Reading the Interface Between a Minibinder and a DNA Binding Protein

A tryptophan sits in a largely helical site on our target, a DNA binding protein, in the company of aromatic, aliphatic and acidic side chains.

Target sequence: MTPNYYDWAVKYLDNATIDMNAHETINYLREVSHYGAKGRKRLNTDIHFFVTNVFDNHHQDILQALLTIPNAGIMMATWKDDFKEEAVCYVFEIVAGIMADELEEALKN

The starting binder, 75 residues in three helices: SDREELRRIFEAAQRLVESGASRELVIAILAIVAVGIRRRARERRERGEEDPEEEEEDEELEEEVRELARSFLRQ

The predicted pose of the binder on its target:
Amino acid sequence: MTPNYYDWAVKYLDNATIDMNAHETINYLREVSHYGAKGRKRLNTDIHFFVTNVFDNHHQDILQALLTIPNAGIMMATWKDDFKEEAVCYVFEIVAGIMADELEEALKN
Amino acid sequence: SDREELRRIFEAAQRLVESGASRELVIAILAIVAVGIRRRARERRERGEEDPEEEEEDEELEEEVRELARSFLRQ
């Protein structure tokens, strides 16, 4: 149905920075990668779509992996919609950091 | 403790990487660990139960999570 959520995050961040120059883009991406939960505010509208299409599509695989891990039972109680949204924000933090690193490296040469 | 459980979930993510599990599954589990750490720290602060040793351990685990996630995604 949809591309994987990593590719989705890259596409979203590319679109969010489409009108920015390279330095503005790096600054934006570093802000996303540093903020943790603050990145969630900037992605608010699209997070629900991403949660639905990515986490819900993989829900059983994630649940099964967590249930088979010793002592992970308590953590399963945190598997709720707002937790999923926060987890999606974390993915965007990582992707933004990678994109910023790649852009900075490209500018060195 | 809850931190020990988060550490064990992180270690399970490492084993999933070694077994060739999908990028989506591994990153989702790593994100779950990271959010778990952040929520536990928030709860301690709200209760006024700050503990520098636990905060340092949480920061170390979150950095390990970040490094694995970045390494795995750049490949």

Each variant is compared with the baseline, the best design so far. All structures and binding effects here are computed, and only experiments could confirm them.

Problem. What happens when p.Arg39Glu reverses a charge in the binder's second helix?

Solution. Predicted affinity falls, so the baseline stands. The arginine forms salt bridges with target Asp82 and Glu86 and rests against Phe83. Glutamate finds no lasting partner, probably repelled by those acids, and binder Arg42 also loses its bridge to target Glu86.

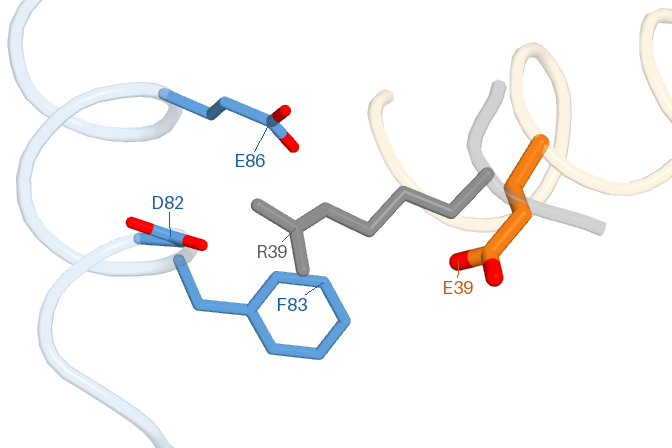
The p.Arg39Glu site, with the old side chain gray, the new one orange, and target Asp82, Phe83 and Glu86 blue. The close-ups each come from a single predicted structure, whose polar contacts are dashed; a bond that most other predictions lack is treated as absent in the text.

Problem. How do two aromatic substitutions in that helix, p.Ala31Phe and p.Val35Trp, fare?

Solution. Predicted binding is greatly reduced, and both are dropped. The original residues lie against target Phe83, Glu86, Ala87 and Tyr90, whereas the variant cannot be placed reliably. Crowding is plausible, though neither ring can be blamed alone.

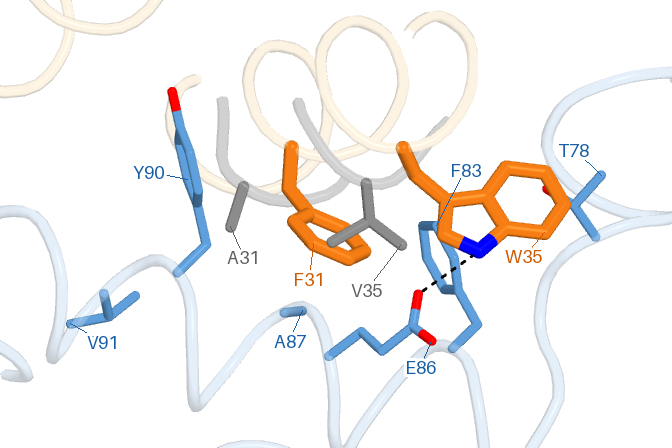
Substitutions p.Ala31Phe and p.Val35Trp, with target Phe83, Glu86, Ala87 and Tyr90.

Problem. What about shortening side chains, with p.Val35Ala and p.Arg39Ala?

Solution. This variant is far less likely to bind, by the model, and is set aside. No dependable arrangement emerges, perhaps because nonpolar contact and salt bridges are removed together.

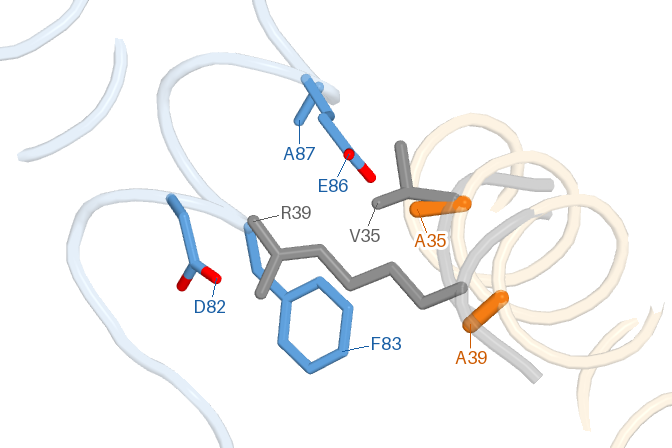
Substitutions p.Val35Ala and p.Arg39Ala, with target Asp82, Phe83, Glu86 and Ala87.

Problem. In the first helix, what does p.Glu5Val do?

Solution. Predicted affinity rises, and valine enters the baseline. Glutamate touches target Asn71 and Ile74, while valine meets Asn71, Ala72 and Met75. This mostly nonpolar patch seems to suit a compact, uncharged side chain.

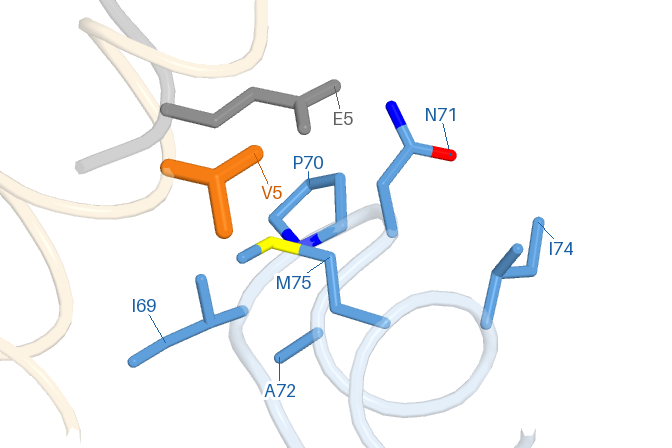
Substitution p.Glu5Val beside target Asn71, Ala72, Ile74 and Met75.

Problem. Further along that helix, what follows from p.Ala12Gln?

Solution. Predicted binding is essentially unchanged, so alanine stays. It only grazes the target, whereas glutamine hydrogen bonds to the backbone of target Ala65. That bond may merely repay the cost of displacing water.

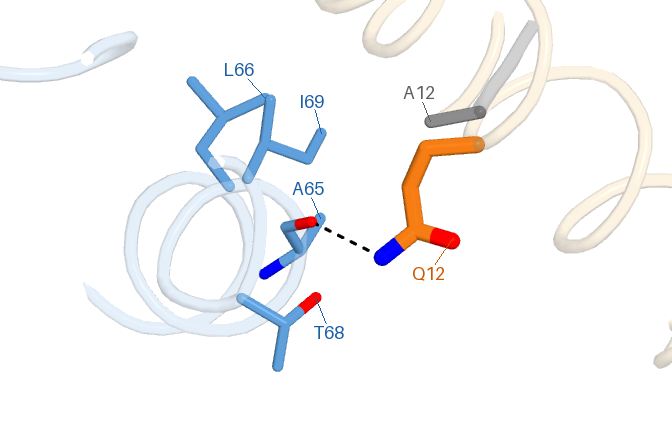
Substitution p.Ala12Gln near target Ala65, Leu66 and Ile69.

Problem. Does exchanging one nonpolar residue for another in the first helix, p.Ile9Met, matter?

Solution. The modelled interaction gets stronger, and methionine is kept. It retains isoleucine's contacts with target Leu66 and Ile69 and adds Ala72 and Met75, presumably because its flexible, unbranched chain reaches further.

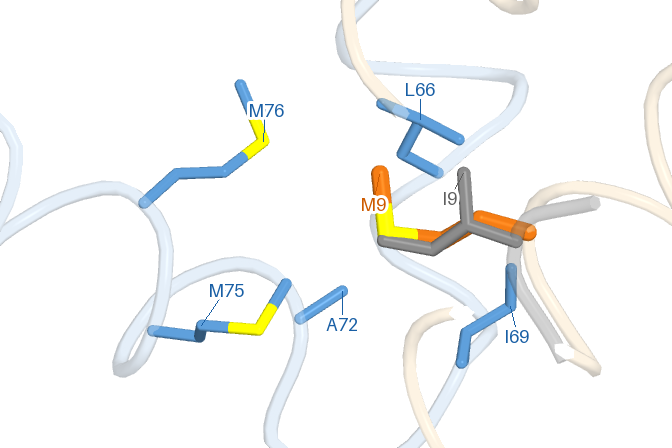
Substitution p.Ile9Met among target Leu66, Ile69, Ala72 and Met75.

Problem. What comes of pairing p.Ala28Ser in the second helix with p.Ala69Ile in the third?

Solution. The pair is predicted to boost binding, and both carry forward. Serine stays against target Phe55, gives up Ile62 and hydrogen bonds to Tyr5. The new isoleucine spans target Tyr90 and Ile94, where alanine reaches only Ile94. Binder Glu62 also gains a hydrogen bond to target Tyr90. Either substitution, or both, could be responsible.

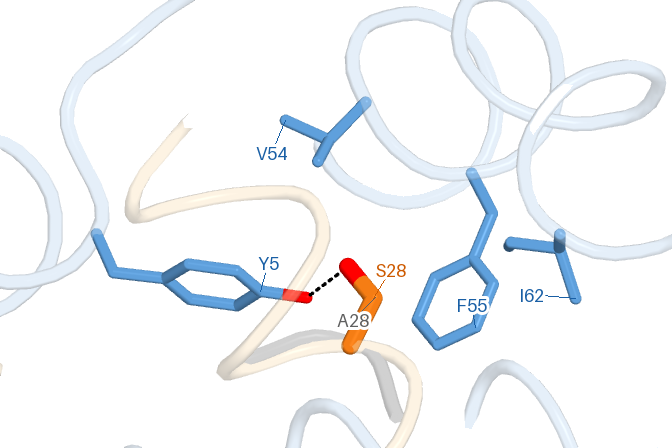
Substitution p.Ala28Ser beside target Tyr5, Phe55 and Ile62.

Problem. What if p.Arg8Gln removes a charge from the first helix?

Solution. Predicted affinity holds about level, and the baseline stays. Both side chains lean on target Ile69, suggesting that the charge matters little here.

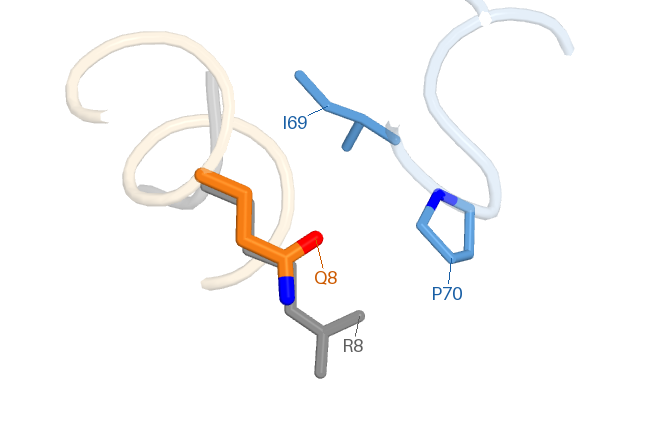
Substitution p.Arg8Gln near target Ile69 and Pro70.

Problem. How does the design respond to p.Val5Trp with p.Arg66Phe in the third helix?

Solution. The modelled interaction gets much weaker, and neither is kept. Tryptophan retains target Met75 but trades Asn71 and Ala72 for Trp79, while neighboring binder residues lose contacts. Phenylalanine keeps arginine's contact with target Ile94 but loses Tyr90. The tryptophan may displace the first helix, but the two effects cannot be separated.

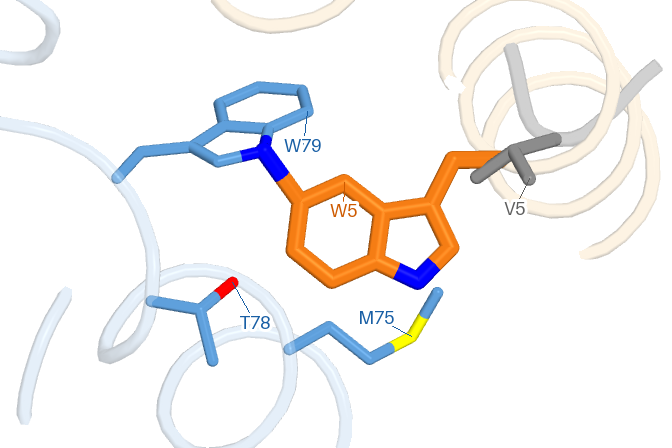
Substitution p.Val5Trp near target Met75 and Trp79, with the old binder overlaid on the new pose.

Problem. Back in the second helix, what does p.Ser28Arg bring?

Solution. Predicted binding is reduced, so serine remains. Arginine touches more of the target, hydrogen bonding to its His58 and the backbone of its Val54, but the bond to target Tyr5 disappears. Partly burying a large charged group may cost more than these contacts return.

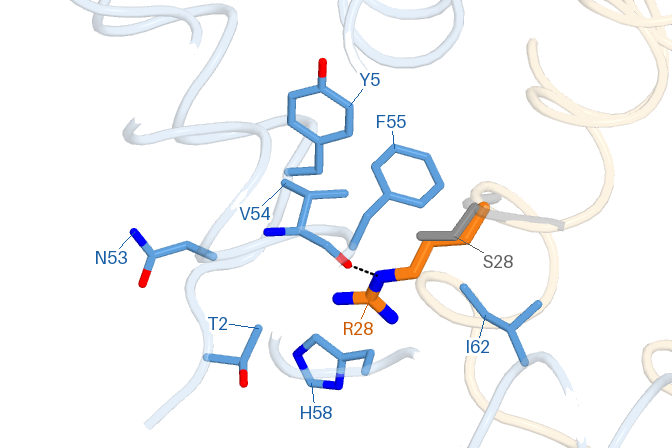
Substitution p.Ser28Arg among target Tyr5, Val54, Phe55 and His58.

Problem. What is the combined effect of p.Ala12Gly, p.Ala31Gly, p.Ile32Arg and p.Glu62Ile, spread over all three helices?

Solution. Predicted affinity falls sharply, and all four are discarded. With no trustworthy bound structure, we can only infer causes. Arginine brings charge where isoleucine meets target Phe55, Met76, Trp79 and Phe83; glycines tend to loosen helices; and isoleucine cannot reproduce glutamate's hydrogen bond to target Tyr90.

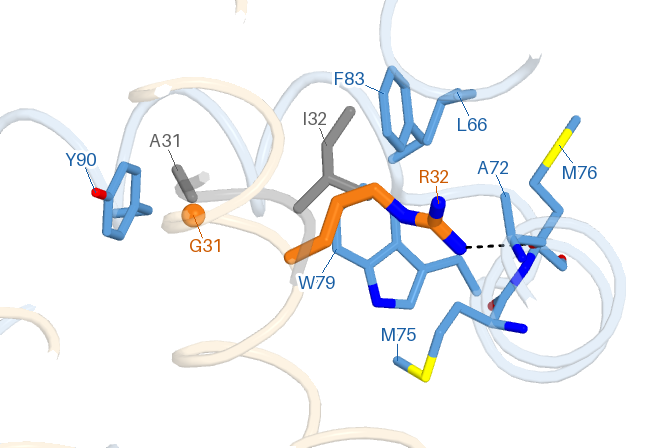
Substitutions p.Ile32Arg and p.Ala31Gly, with target Met76, Trp79, Phe83 and Tyr90.

Problem. And what of p.Arg8Gln, p.Val17Ala, p.Ser22Asp and p.Leu25Val, in the first two helices and their connecting loop?

Solution. Predicted binding is improved, and all four join the baseline. Binder position 8 still touches target Ile69, position 17 has no stable contact either way, and position 22 still skims target His58. Valine keeps leucine's contacts with target His58 and Asp61 but loses Ile62. These contacts do not explain the gain.

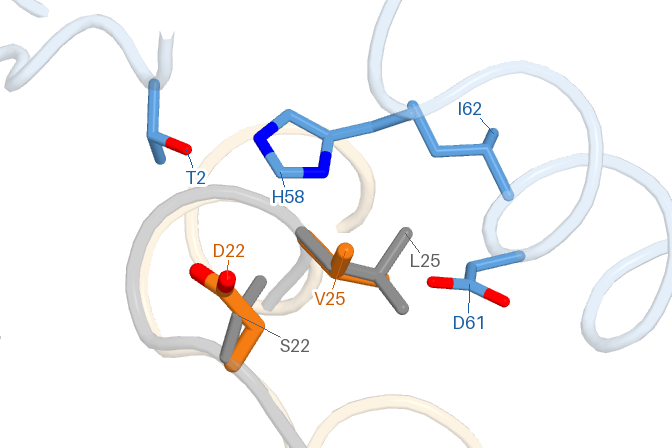
Substitutions p.Leu25Val and p.Ser22Asp near target His58, Asp61 and Ile62.

Problem. Where do p.Val5Ala and p.Ile32Glu together take us?

Solution. They are predicted to diminish binding and are left behind. Alanine only brushes the patch that valine covers. Glutamate loses isoleucine's contact with target Met76 and lies among Phe55, Trp79 and Phe83, probably a poor environment for an acid. Both may contribute.

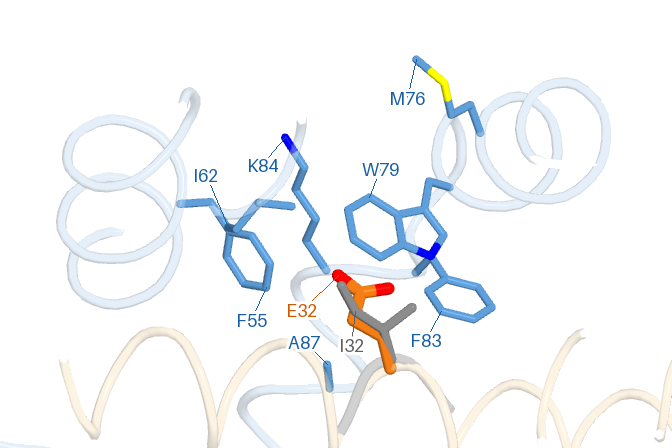
Substitution p.Ile32Glu among target Phe55, Met76, Trp79 and Phe83.

Problem. What does p.Arg42Tyr do, late in the second helix?

Solution. Modelled binding is about the same, and arginine stays. Its salt bridge to target Glu86 vanishes, and tyrosine makes no persistent contact. That bridge appears dispensable, perhaps because binder Arg39 engages the same acid.

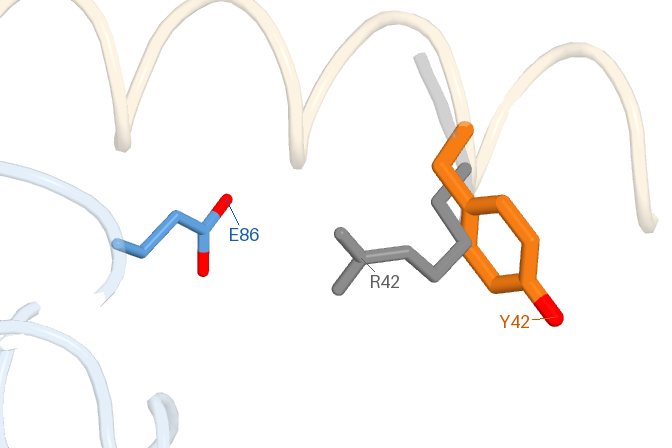
Substitution p.Arg42Tyr, with target Glu86.

Problem. What is the effect of p.Ala31Trp alone?

Solution. By the model, the variant is much less likely to bind, so alanine is retained. Alanine sits against target Ala87, while tryptophan reaches Tyr5 and Val91 instead. Binder Ile27, Ile32 and Ile69 each lose a contact, suggesting that the ring wedges closely fitted helices apart.

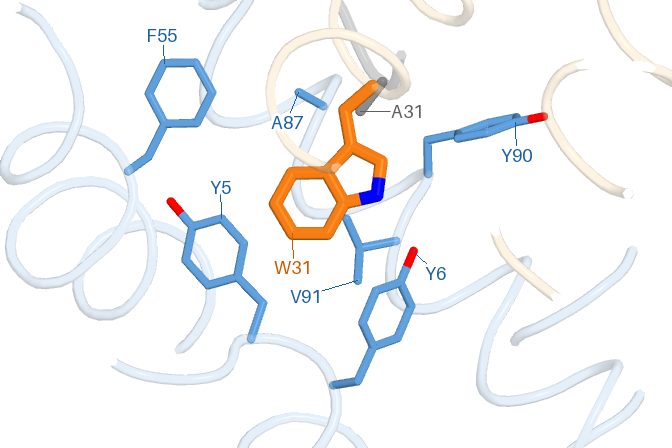
Substitution p.Ala31Trp among target Tyr5, Ala87, Tyr90 and Val91.

Problem. Early in the second helix, how does p.Glu24Leu fare?

Solution. Predicted affinity falls, and glutamate is kept. Leucine still touches target Tyr5 and His58 and exchanges Asn4 for Pro3 and Val54, but it loses glutamate's hydrogen bond to the Tyr5 backbone. That polar anchor seems worth more than the added nonpolar surface.

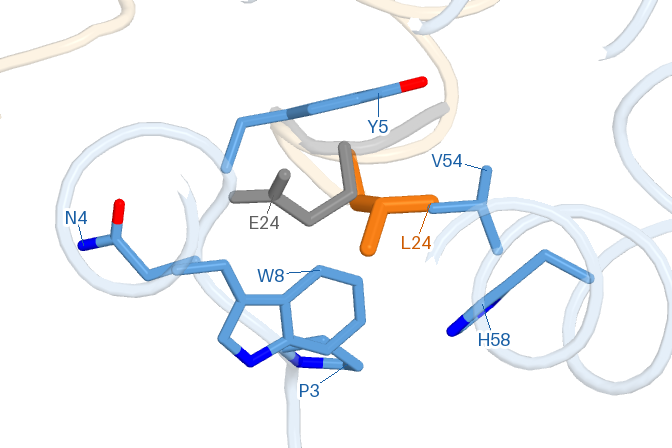
Substitution p.Glu24Leu near target Pro3, Asn4, Tyr5, Val54 and His58.

The best design overall carries p.Glu5Val, p.Arg8Gln, p.Ile9Met, p.Val17Ala, p.Ser22Asp, p.Leu25Val, p.Ala28Ser and p.Ala69Ile. Its predicted binding is greatly improved over the start, and its interface is modelled with confidence.

Final sequence: SDREVLRQMFEAAQRLAESGADREVVISILAIVAVGIRRRARERRERGEEDPEEEEEDEELEEEVRELIRSFLRQ

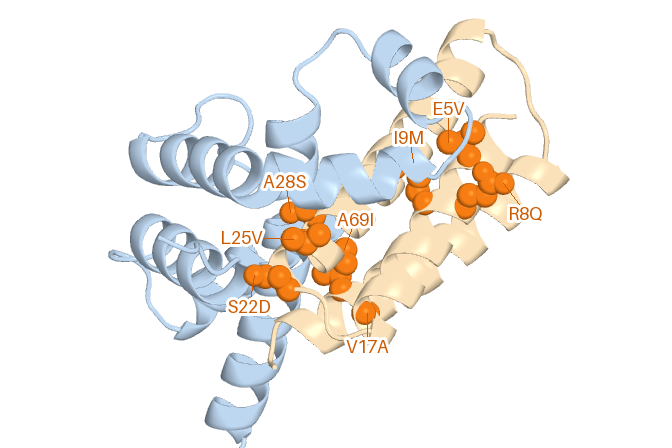
The final complex, with the target pale blue, the binder pale orange, and side chains that differ from the start as orange spheres.

What, then, does this target want? In the binder's second helix, the predictions favor alanine at 31 against target Ala87, nonpolar residues at 32 and 35 around target Trp79, and arginine at 39 facing target Glu86. They also favor hydrogen bonds to target Tyr5 from glutamate at 24 and serine at 28. In the first helix, they prefer valine at 5 and methionine at 9, covering the target patch from Leu66 to Met75. In the third, isoleucine at 69 covers target Tyr90 and Ile94, though its separate benefit is untested.

The predictions argue against bulk at binder position 31, arginine at 28, an acid at 39 and leucine at 24. Less certainly, since these come only in combinations, they discourage charge at 32 and either enlarging or shrinking the valines at 5 and 35.